# Mutating a minibinder against CinA

The target was competence/damage-inducible protein CinA from Actinomycetes, possibly a single domain of it.

Target sequence: MGRMRTEGVAALVGELAARGLSIATAESLTGGALVARLVDIPGASRVVRGGVCTYATDTKASVLSVSRERLELVGPVDEEVAKQMASGARALFGADIALSTTGVAGPGSADGHEAGTVHVACAAPGGALHRLVRIPGDRCAVRAGAVDAALALLREALDGGLL

Starting binder, 88 residues: EELTEEEIEEREDELFELAEEYAEELEEEAKNKGKTIEEIDVFYNEDGNVAVFVYLRNRDNPSSAEYVIIYKETIEEAIEDLIEYLAR

Backbone model:
Amino acid sequence: MGRMRTEGVAALVGELAARGLSIATAESLTGGALVARLVDIPGASRVVRGGVCTYATDTKASVLSVSRERLELVGPVDEEVAKQMASGARALFGADIALSTTGVAGPGSADGHEAGTVHVACAAPGGALHRLVRIPGDRCAVRAGAVDAALALLREALDGGLL
Amino acid sequence: EELTEEEIEEREDELFELAEEYAEELEEEAKNKGKTIEEIDVFYNEDGNVAVFVYLRNRDNPSSAEYVIIYKETIEEAIEDLIEYLAR
């Protein structure tokens, strides 16, 4: 069993700045908490381009150009929807990298998925990453875990050569 | 109370050592479902709860991976929930 260390948000922001990379967000269930976590760090204005919270399903299409056909077929809690949200935010804000979150915060199931089911995605010039996330717990825990998962995926993107 | 980065790391090292006491059970449960625990992180979140963050890789499709994230007041409670999740 290997060990990883979840690094602090300040380290991620600092690395983006050191590499001259900008970032944007496309959030659903996290409601702006992801971009808020980034902007809490002094110096964030050097790297954060912005973010949108496309909370209603149709706004994922109208604001971020997520496929309406895909949304009608599978709903908003989906790997490809998450990838398209990140790609849309990257384009909308002119950022080097974008992170997206979409899922079921609870209480209860939604869109055919149980609470705690979250998709996070990262769009970058070299490609995209996605992770399915499972977060047992209440609405607060699910929303917080989705932010932590998106930040972990950002670390993977920075280390994995997609930039 | 303000802790230094070093003091925080020491406390989180202690959490990881406790989680390691369950490593064989955790790895067996994951293996029974065709998954590998690639990495685990254990830390205190902003609310003072223990966070267990797990990177699971699907052995039959190594490009398919997931995160599992659990928050509880104690490491023992978090590990119990992780075991229950893995046994699904």

The site comprised the target's N-terminal loop (Met1 to Thr6), a strand (Arg131 to Ile135) followed by Pro136, and an alanine-rich helical face (Ala141 to Glu156). The binder's first strand paired with the loop through backbone hydrogen bonds, flanked by its first helix. Its third strand paired with the target strand and laid side chains against the helical face.

All structures and binding outcomes described here were predicted by computer, and none was measured. Each step mutated the working design, the best sequence up to that point.

## Step 1: p.Ala23Met and p.Phe43Leu

Together, p.Ala23Met and p.Phe43Leu were predicted to be severely damaging. Ala23 in the binder's first helix had touched target Met1, and Phe43 in its first strand had rested on target Thr6. The mutant could not be placed reliably, so its contacts offered no explanation. The starting sequence remained the working design.

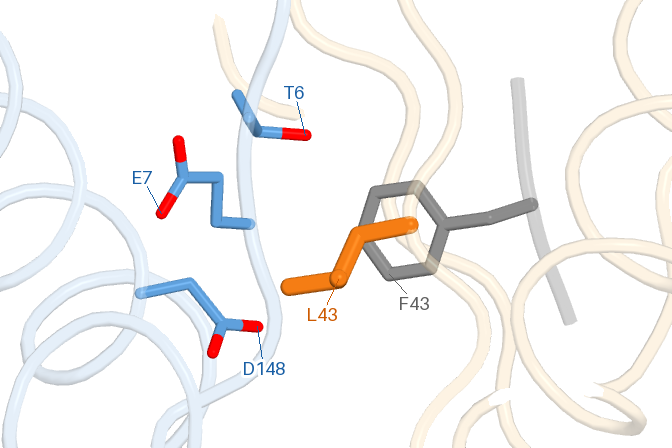
The p.Phe43Leu mutation beside target Thr6, Glu7 and Asp148, with the old side chain gray, the new one orange and target residues blue. Here and below, any dashes link polar atoms that lie close in one sampled model; the text goes by what most predictions agree on, which may be fewer bonds.

## Step 2: p.Phe16Asp and p.Glu66Trp

The pair p.Phe16Asp and p.Glu66Trp was predicted to be neutral. Binder position 16, in the first helix, lost its packing against target Arg3, while Trp66 in the third strand kept target Leu132 and also reached Arg134. The binder shifted: its Asp13 lost salt bridges to target Arg3 and Arg5, but its Asn45 and Glu46 met Arg3, perhaps in compensation. Neither mutation was kept.

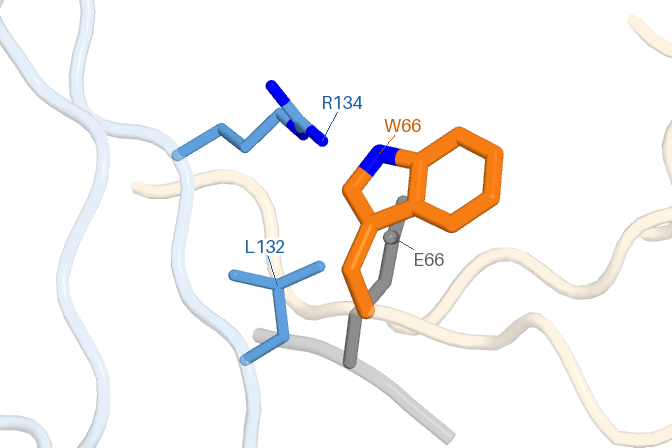
The p.Glu66Trp mutation with target Leu132 and Arg134.

## Step 3: p.Ile69Glu and p.Arg88Asn

With p.Ile69Glu and p.Arg88Asn, the binder was predicted to bind far more weakly. Its third-strand Ile69 had nestled against target Val133, Gly145 and Ala149, and its terminal Arg88 had formed a salt bridge with target Glu114. No dependable complex emerged. Placing a charge in a nonpolar patch was a plausible cause, although the mutations were not separated. Both were discarded.

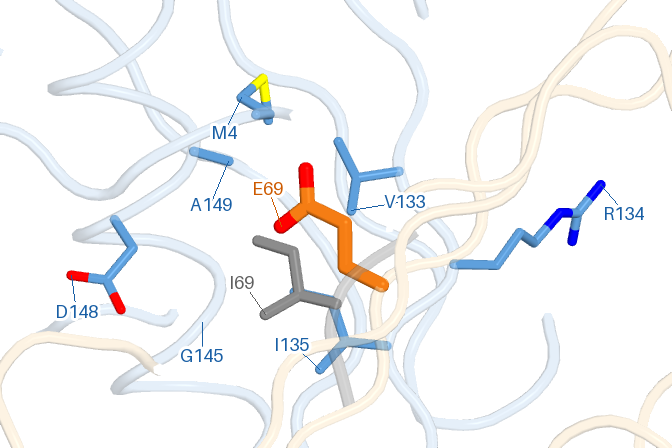
The p.Ile69Glu mutation among target residues including Val133, Gly145 and Ala149.

## Step 4: p.Ala23Val and p.Glu39Tyr

The variant carrying p.Ala23Val and p.Glu39Tyr came out about level in the prediction. Binder Val23 still touched target Met1, and Tyr39 in the first strand spread beyond target Met4 to Gly2 and Arg3. Binder Phe53, however, lost contact with target Met4 and Ala149, possibly offsetting the added surface. The working design stayed unchanged.

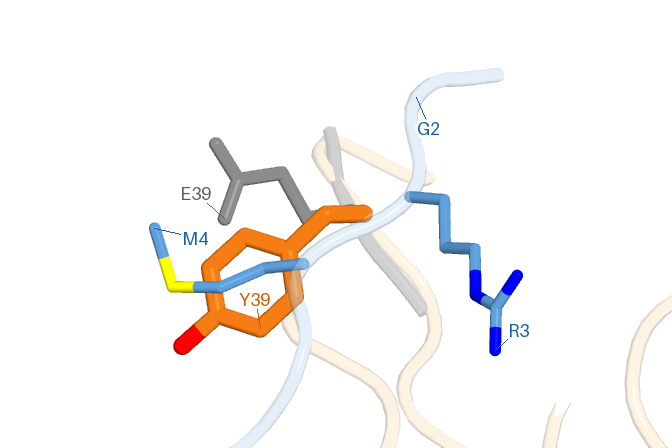
The p.Glu39Tyr mutation alongside target Gly2, Arg3 and Met4.

## Step 5: p.Asp13Glu, p.Ala19Lys and p.Phe43Ile

Combining p.Asp13Glu, p.Ala19Lys and p.Phe43Ile was predicted to be deleterious. In the binder's first helix, Glu13 kept the charge of Asp13 but lost its salt bridges, and Lys19 found no lasting partner where alanine had grazed target Met1. Binder Ile43 left target Thr6 and only brushed Arg3. Although binder Glu12 gained a salt bridge to Arg3, other helix contacts with Met1 and Arg3 vanished, suggesting a looser hold on the target loop. None of the mutations was retained.

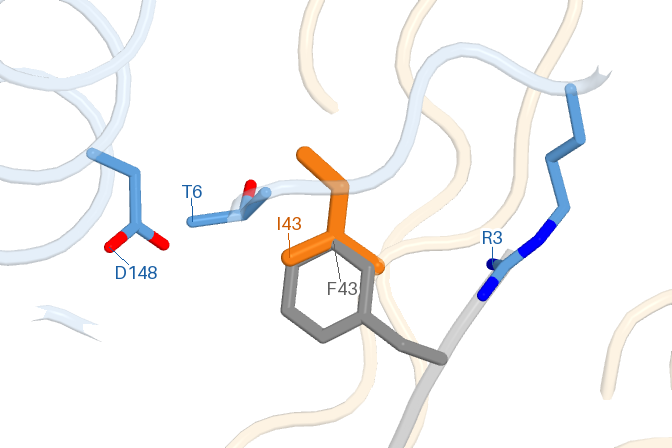
The p.Phe43Ile mutation with target Arg3, Thr6 and Asp148.

## Step 6: p.Asp41Asn and p.Glu66Lys

The mutations p.Asp41Asn and p.Glu66Lys left the design far behind in the prediction. Binder Asp41, in the first strand, had lain along target Met4 to Thr6, hydrogen-bonding to the threonine's backbone and side chain, while binder Glu66 had touched target Leu132. Both changes removed negative charge near target arginines, which may have mattered, but the modelled placement was too uncertain to tell. Both were dropped.

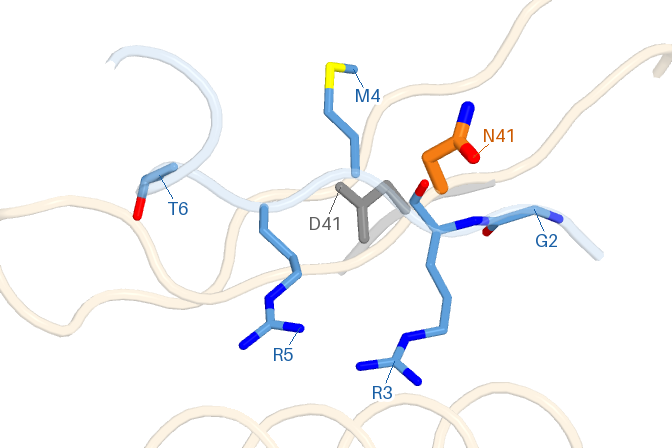
The p.Asp41Asn mutation beside target Gly2 through Thr6.

## Step 7: p.Glu20Met and p.Glu66Met

A binder bearing p.Glu20Met and p.Glu66Met was predicted to bind more weakly. Position 20 in its first helix lost a glancing contact with target Met1, while Met66 touched target Arg134 as well as Leu132. The binder moved, gaining a salt bridge from its Glu5 to target Arg5 but bringing Glu5 near the like-charged target Glu7. Binder Asp13 and Phe16 also disengaged, though similar losses had been tolerated in step 2, so the cause remained unclear. The pair was set aside.

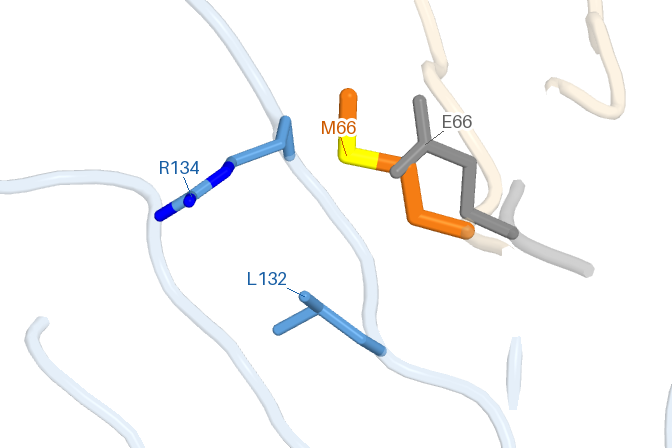
The p.Glu66Met mutation with target Leu132 and Arg134.

## Step 8: p.Glu39Ala and p.Phe43Tyr

Together, p.Glu39Ala and p.Phe43Tyr were predicted to be beneficial. Binder Ala39 still touched target Met4, so that contact did not require a long side chain. Binder Tyr43 stayed against target Thr6, and its hydroxyl added a hydrogen bond to target Asp148. This link to the helical face was a likely contributor, although removing Glu39 may also have helped. Both mutations entered the working design.

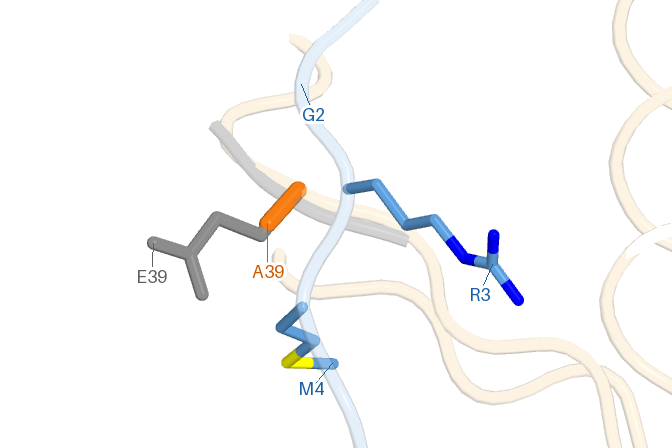
The p.Glu39Ala mutation alongside target Gly2, Arg3 and Met4.

## Step 9: p.Tyr55Glu and p.Tyr67Trp

With p.Tyr55Glu and p.Tyr67Trp, the binder was predicted to bind more tightly. In its second strand, Glu55 replaced a hydrogen bond to target Arg131 with a salt bridge, despite lying near the negative target Glu156. In its third strand, Trp67 gave up the tyrosine's hydrogen bonds to target Glu156 and the Leu153 backbone. It packed against those residues instead, while still covering Arg131, Val133, Ala149 and Ala152. The broader ring and the charge pair may each have contributed, and both mutations were carried forward.

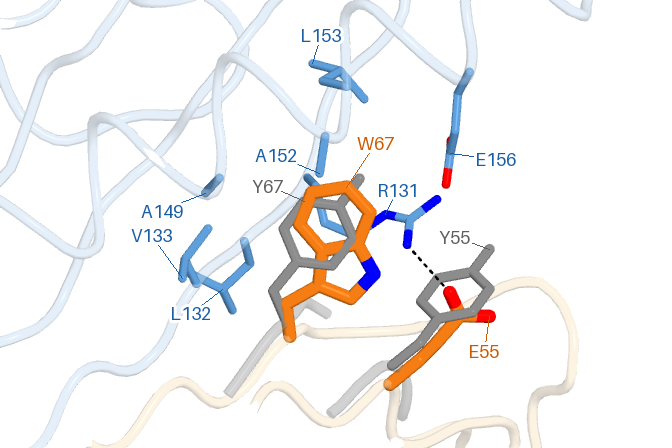
The p.Tyr67Trp and p.Tyr55Glu mutations with target residues including Arg131, Val133, Leu153 and Glu156.

## Step 10: p.Trp67Tyr, p.Val68Thr and p.Tyr85Phe

The combination of p.Trp67Tyr, p.Val68Thr and p.Tyr85Phe came out behind in the prediction. Binder Tyr67 regained its hydrogen bond to target Glu156 but lost the packing against Leu153 and Glu156. As before, neighbouring binder position 68 skimmed target Arg134 and Pro136, and position 85 in the second helix rested on them. The contacts thus pointed toward the smaller ring at 67, without isolating it. The working design was left as it stood.

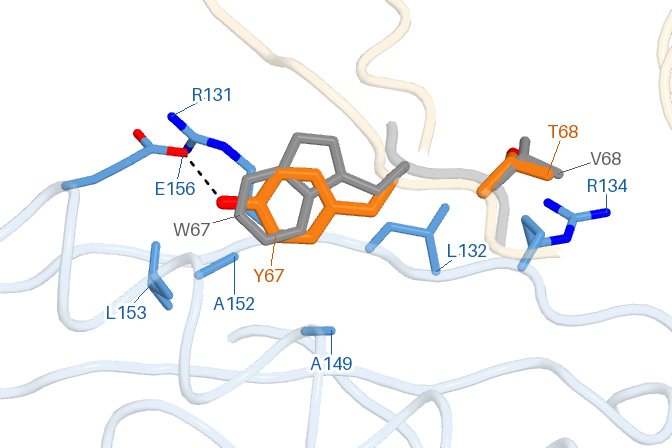
The p.Trp67Tyr and p.Val68Thr mutations with target residues including Arg134, Leu153 and Glu156.

## Step 11: p.Phe53Val, p.Glu66Tyr and p.Tyr71Phe

Introducing p.Phe53Val, p.Glu66Tyr and p.Tyr71Phe was predicted to be damaging. Phe53 in the binder's second strand had spanned target Met4, Ala149 and Ala152, which the shorter valine no longer held. Binder Tyr66 added contact with target Arg134. Third-strand Phe71 stayed on target Ala141, Ala144 and Gly145 but lacked the tyrosine's hydrogen bonds to Asp148 and the Gly145 backbone. The losses at either 53 or 71 could have been responsible, and the set was not adopted.

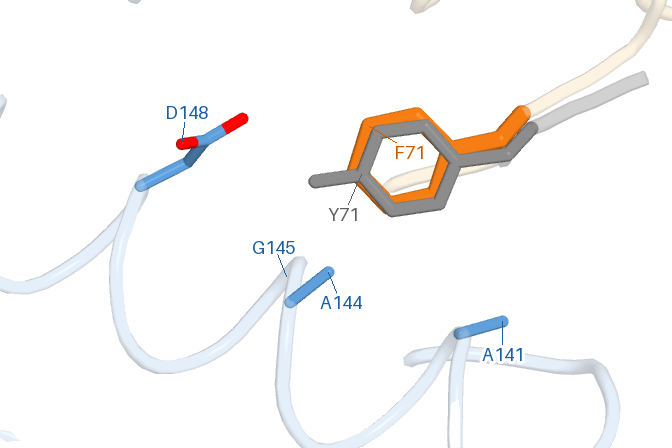
The p.Tyr71Phe mutation against target Ala141, Ala144, Gly145 and Asp148.

## Step 12: p.Ile40Met, p.Asn49Leu and p.Tyr71Phe

Introducing p.Ile40Met, p.Asn49Leu and p.Tyr71Phe was predicted to be advantageous. Met40 in the binder's first strand preserved the packing on target Met1 and the backbone pairing with Gly2 and Met4. Second-strand position 49 had no persistent target contact before or after. Binder Phe71 again shed its hydrogen bonds, while binder Tyr43 gained packing against target Asp148.

These contacts did not clearly explain the gain. They did suggest that the hydroxyl at 71 was dispensable, making p.Phe53Val the likelier liability in step 11. All three mutations joined the working design.

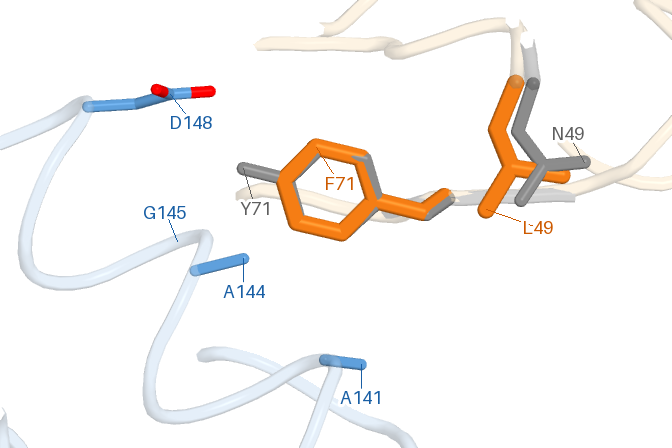
The p.Tyr71Phe and p.Asn49Leu mutations, shown with target Ala141, Ala144, Gly145 and Asp148.

## Step 13: p.Phe16Leu and p.Tyr43Phe

Weaker binding was predicted for p.Phe16Leu with p.Tyr43Phe. Binder Leu16 still leaned on target Arg3. Binder Phe43 touched target Thr6 and Asp148 but could not hydrogen-bond to the aspartate, and binder Tyr85 lost contact with target Pro136. Read alongside step 8, this supported a role for the hydroxyl at 43, although neither step changed it alone. Both mutations were discarded.

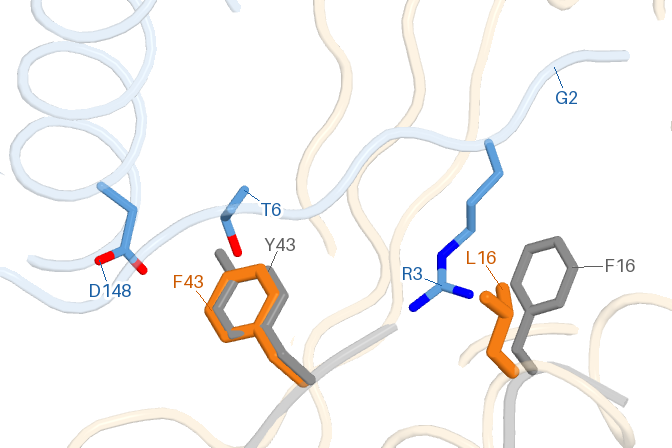
The p.Tyr43Phe and p.Phe16Leu mutations with target Gly2, Arg3, Thr6 and Asp148.

## Step 14: p.Phe16Tyr and p.Asn61Asp

The pair p.Phe16Tyr and p.Asn61Asp was predicted to be tolerated, with no clear gain. Binder Tyr16 lay against target Arg3 as phenylalanine had, and loop position 61 remained without a stable partner. A new salt bridge from binder Glu9 to target Arg5 brought no evident advantage. Neither mutation was carried forward.

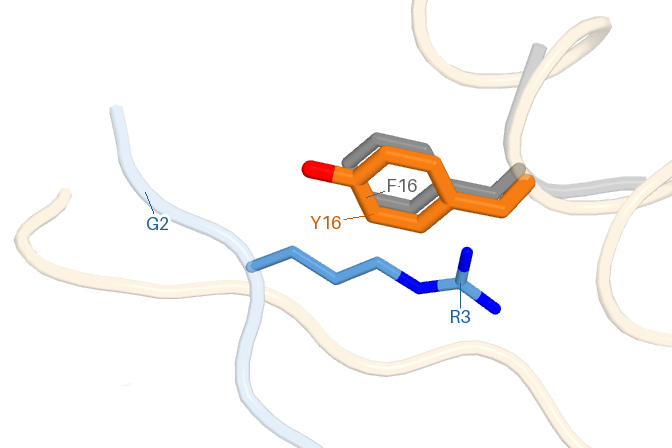
The p.Phe16Tyr mutation beside target Gly2 and Arg3.

## Step 15: p.Glu9Ala, p.Val54His and p.Ile69Gln

The variant with p.Glu9Ala, p.Val54His and p.Ile69Gln came out far behind in the prediction. In the binder, first-helix position 9 lost a faint contact with target Arg5, and second-strand position 54 brushed target Met1 instead of Met4. Gln69 kept its backbone pairing with target Arg134 and its contact with Gly145, but lost Val133 and Ala149. The salt bridge from binder Glu55 to target Arg131 also disappeared. As in step 3, a polar residue at 69 probably suited the nonpolar patch poorly, though His54 might also have disturbed the binder's fold. The mutations were dropped.

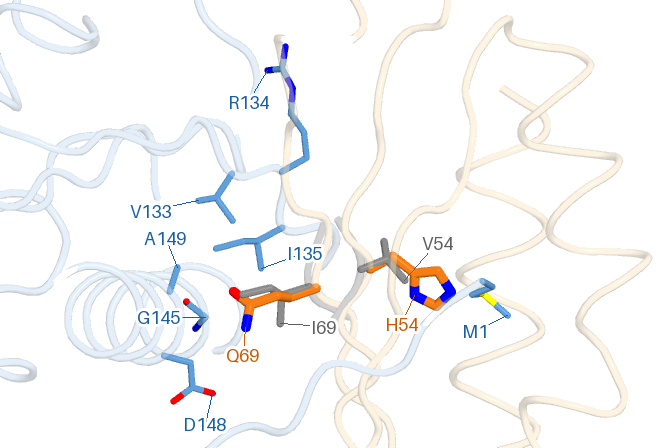
The p.Ile69Gln and p.Val54His mutations with target residues including Met1, Val133, Gly145 and Ala149.

## The final design and the target's preferences

The best design came from step 12 and was predicted to bind far more tightly than the start. It carried p.Glu39Ala, p.Ile40Met, p.Phe43Tyr, p.Asn49Leu, p.Tyr55Glu, p.Tyr67Trp and p.Tyr71Phe.

Final sequence: EELTEEEIEEREDELFELAEEYAEELEEEAKNKGKTIEAMDVYYNEDGLVAVFVELRNRDNPSSAEWVIIFKETIEEAIEDLIEYLAR

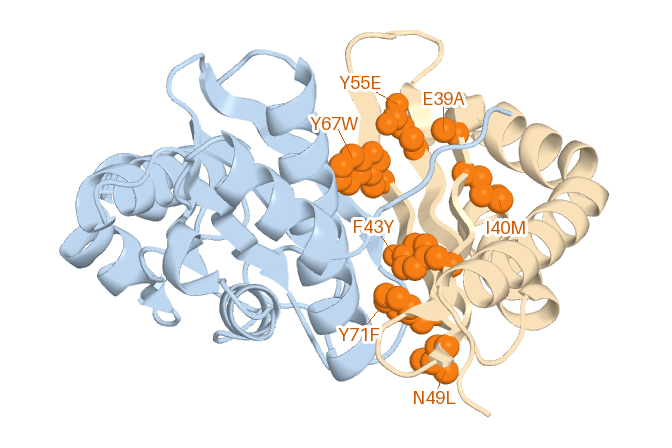
The final complex, with the target pale blue, the binder pale orange and side chains that differ from the start as orange spheres.

The predictions favored a binder that paired its backbone with the target's N-terminal loop through positions 38 and 40, and with the target strand through 67 and 69. Because mutations came in groups, individual side-chain preferences remained inferences. The helical face appeared to want substantial nonpolar side chains: tryptophan at binder position 67, isoleucine at 69 and aromatic rings at 53 and 71. Around that patch, the favored design matched binder Tyr43 to target Asp148, Asp41 to target Thr6, and Glu55 to target Arg131.

Larger residues at binder positions 39 and 66 added contact without evident benefit. The predictions argued most strongly against variants with a polar or charged residue at 69, and also against those that shortened Phe53, removed the ring or hydroxyl at 43, or gave up the negative charges at 41 and 66 together.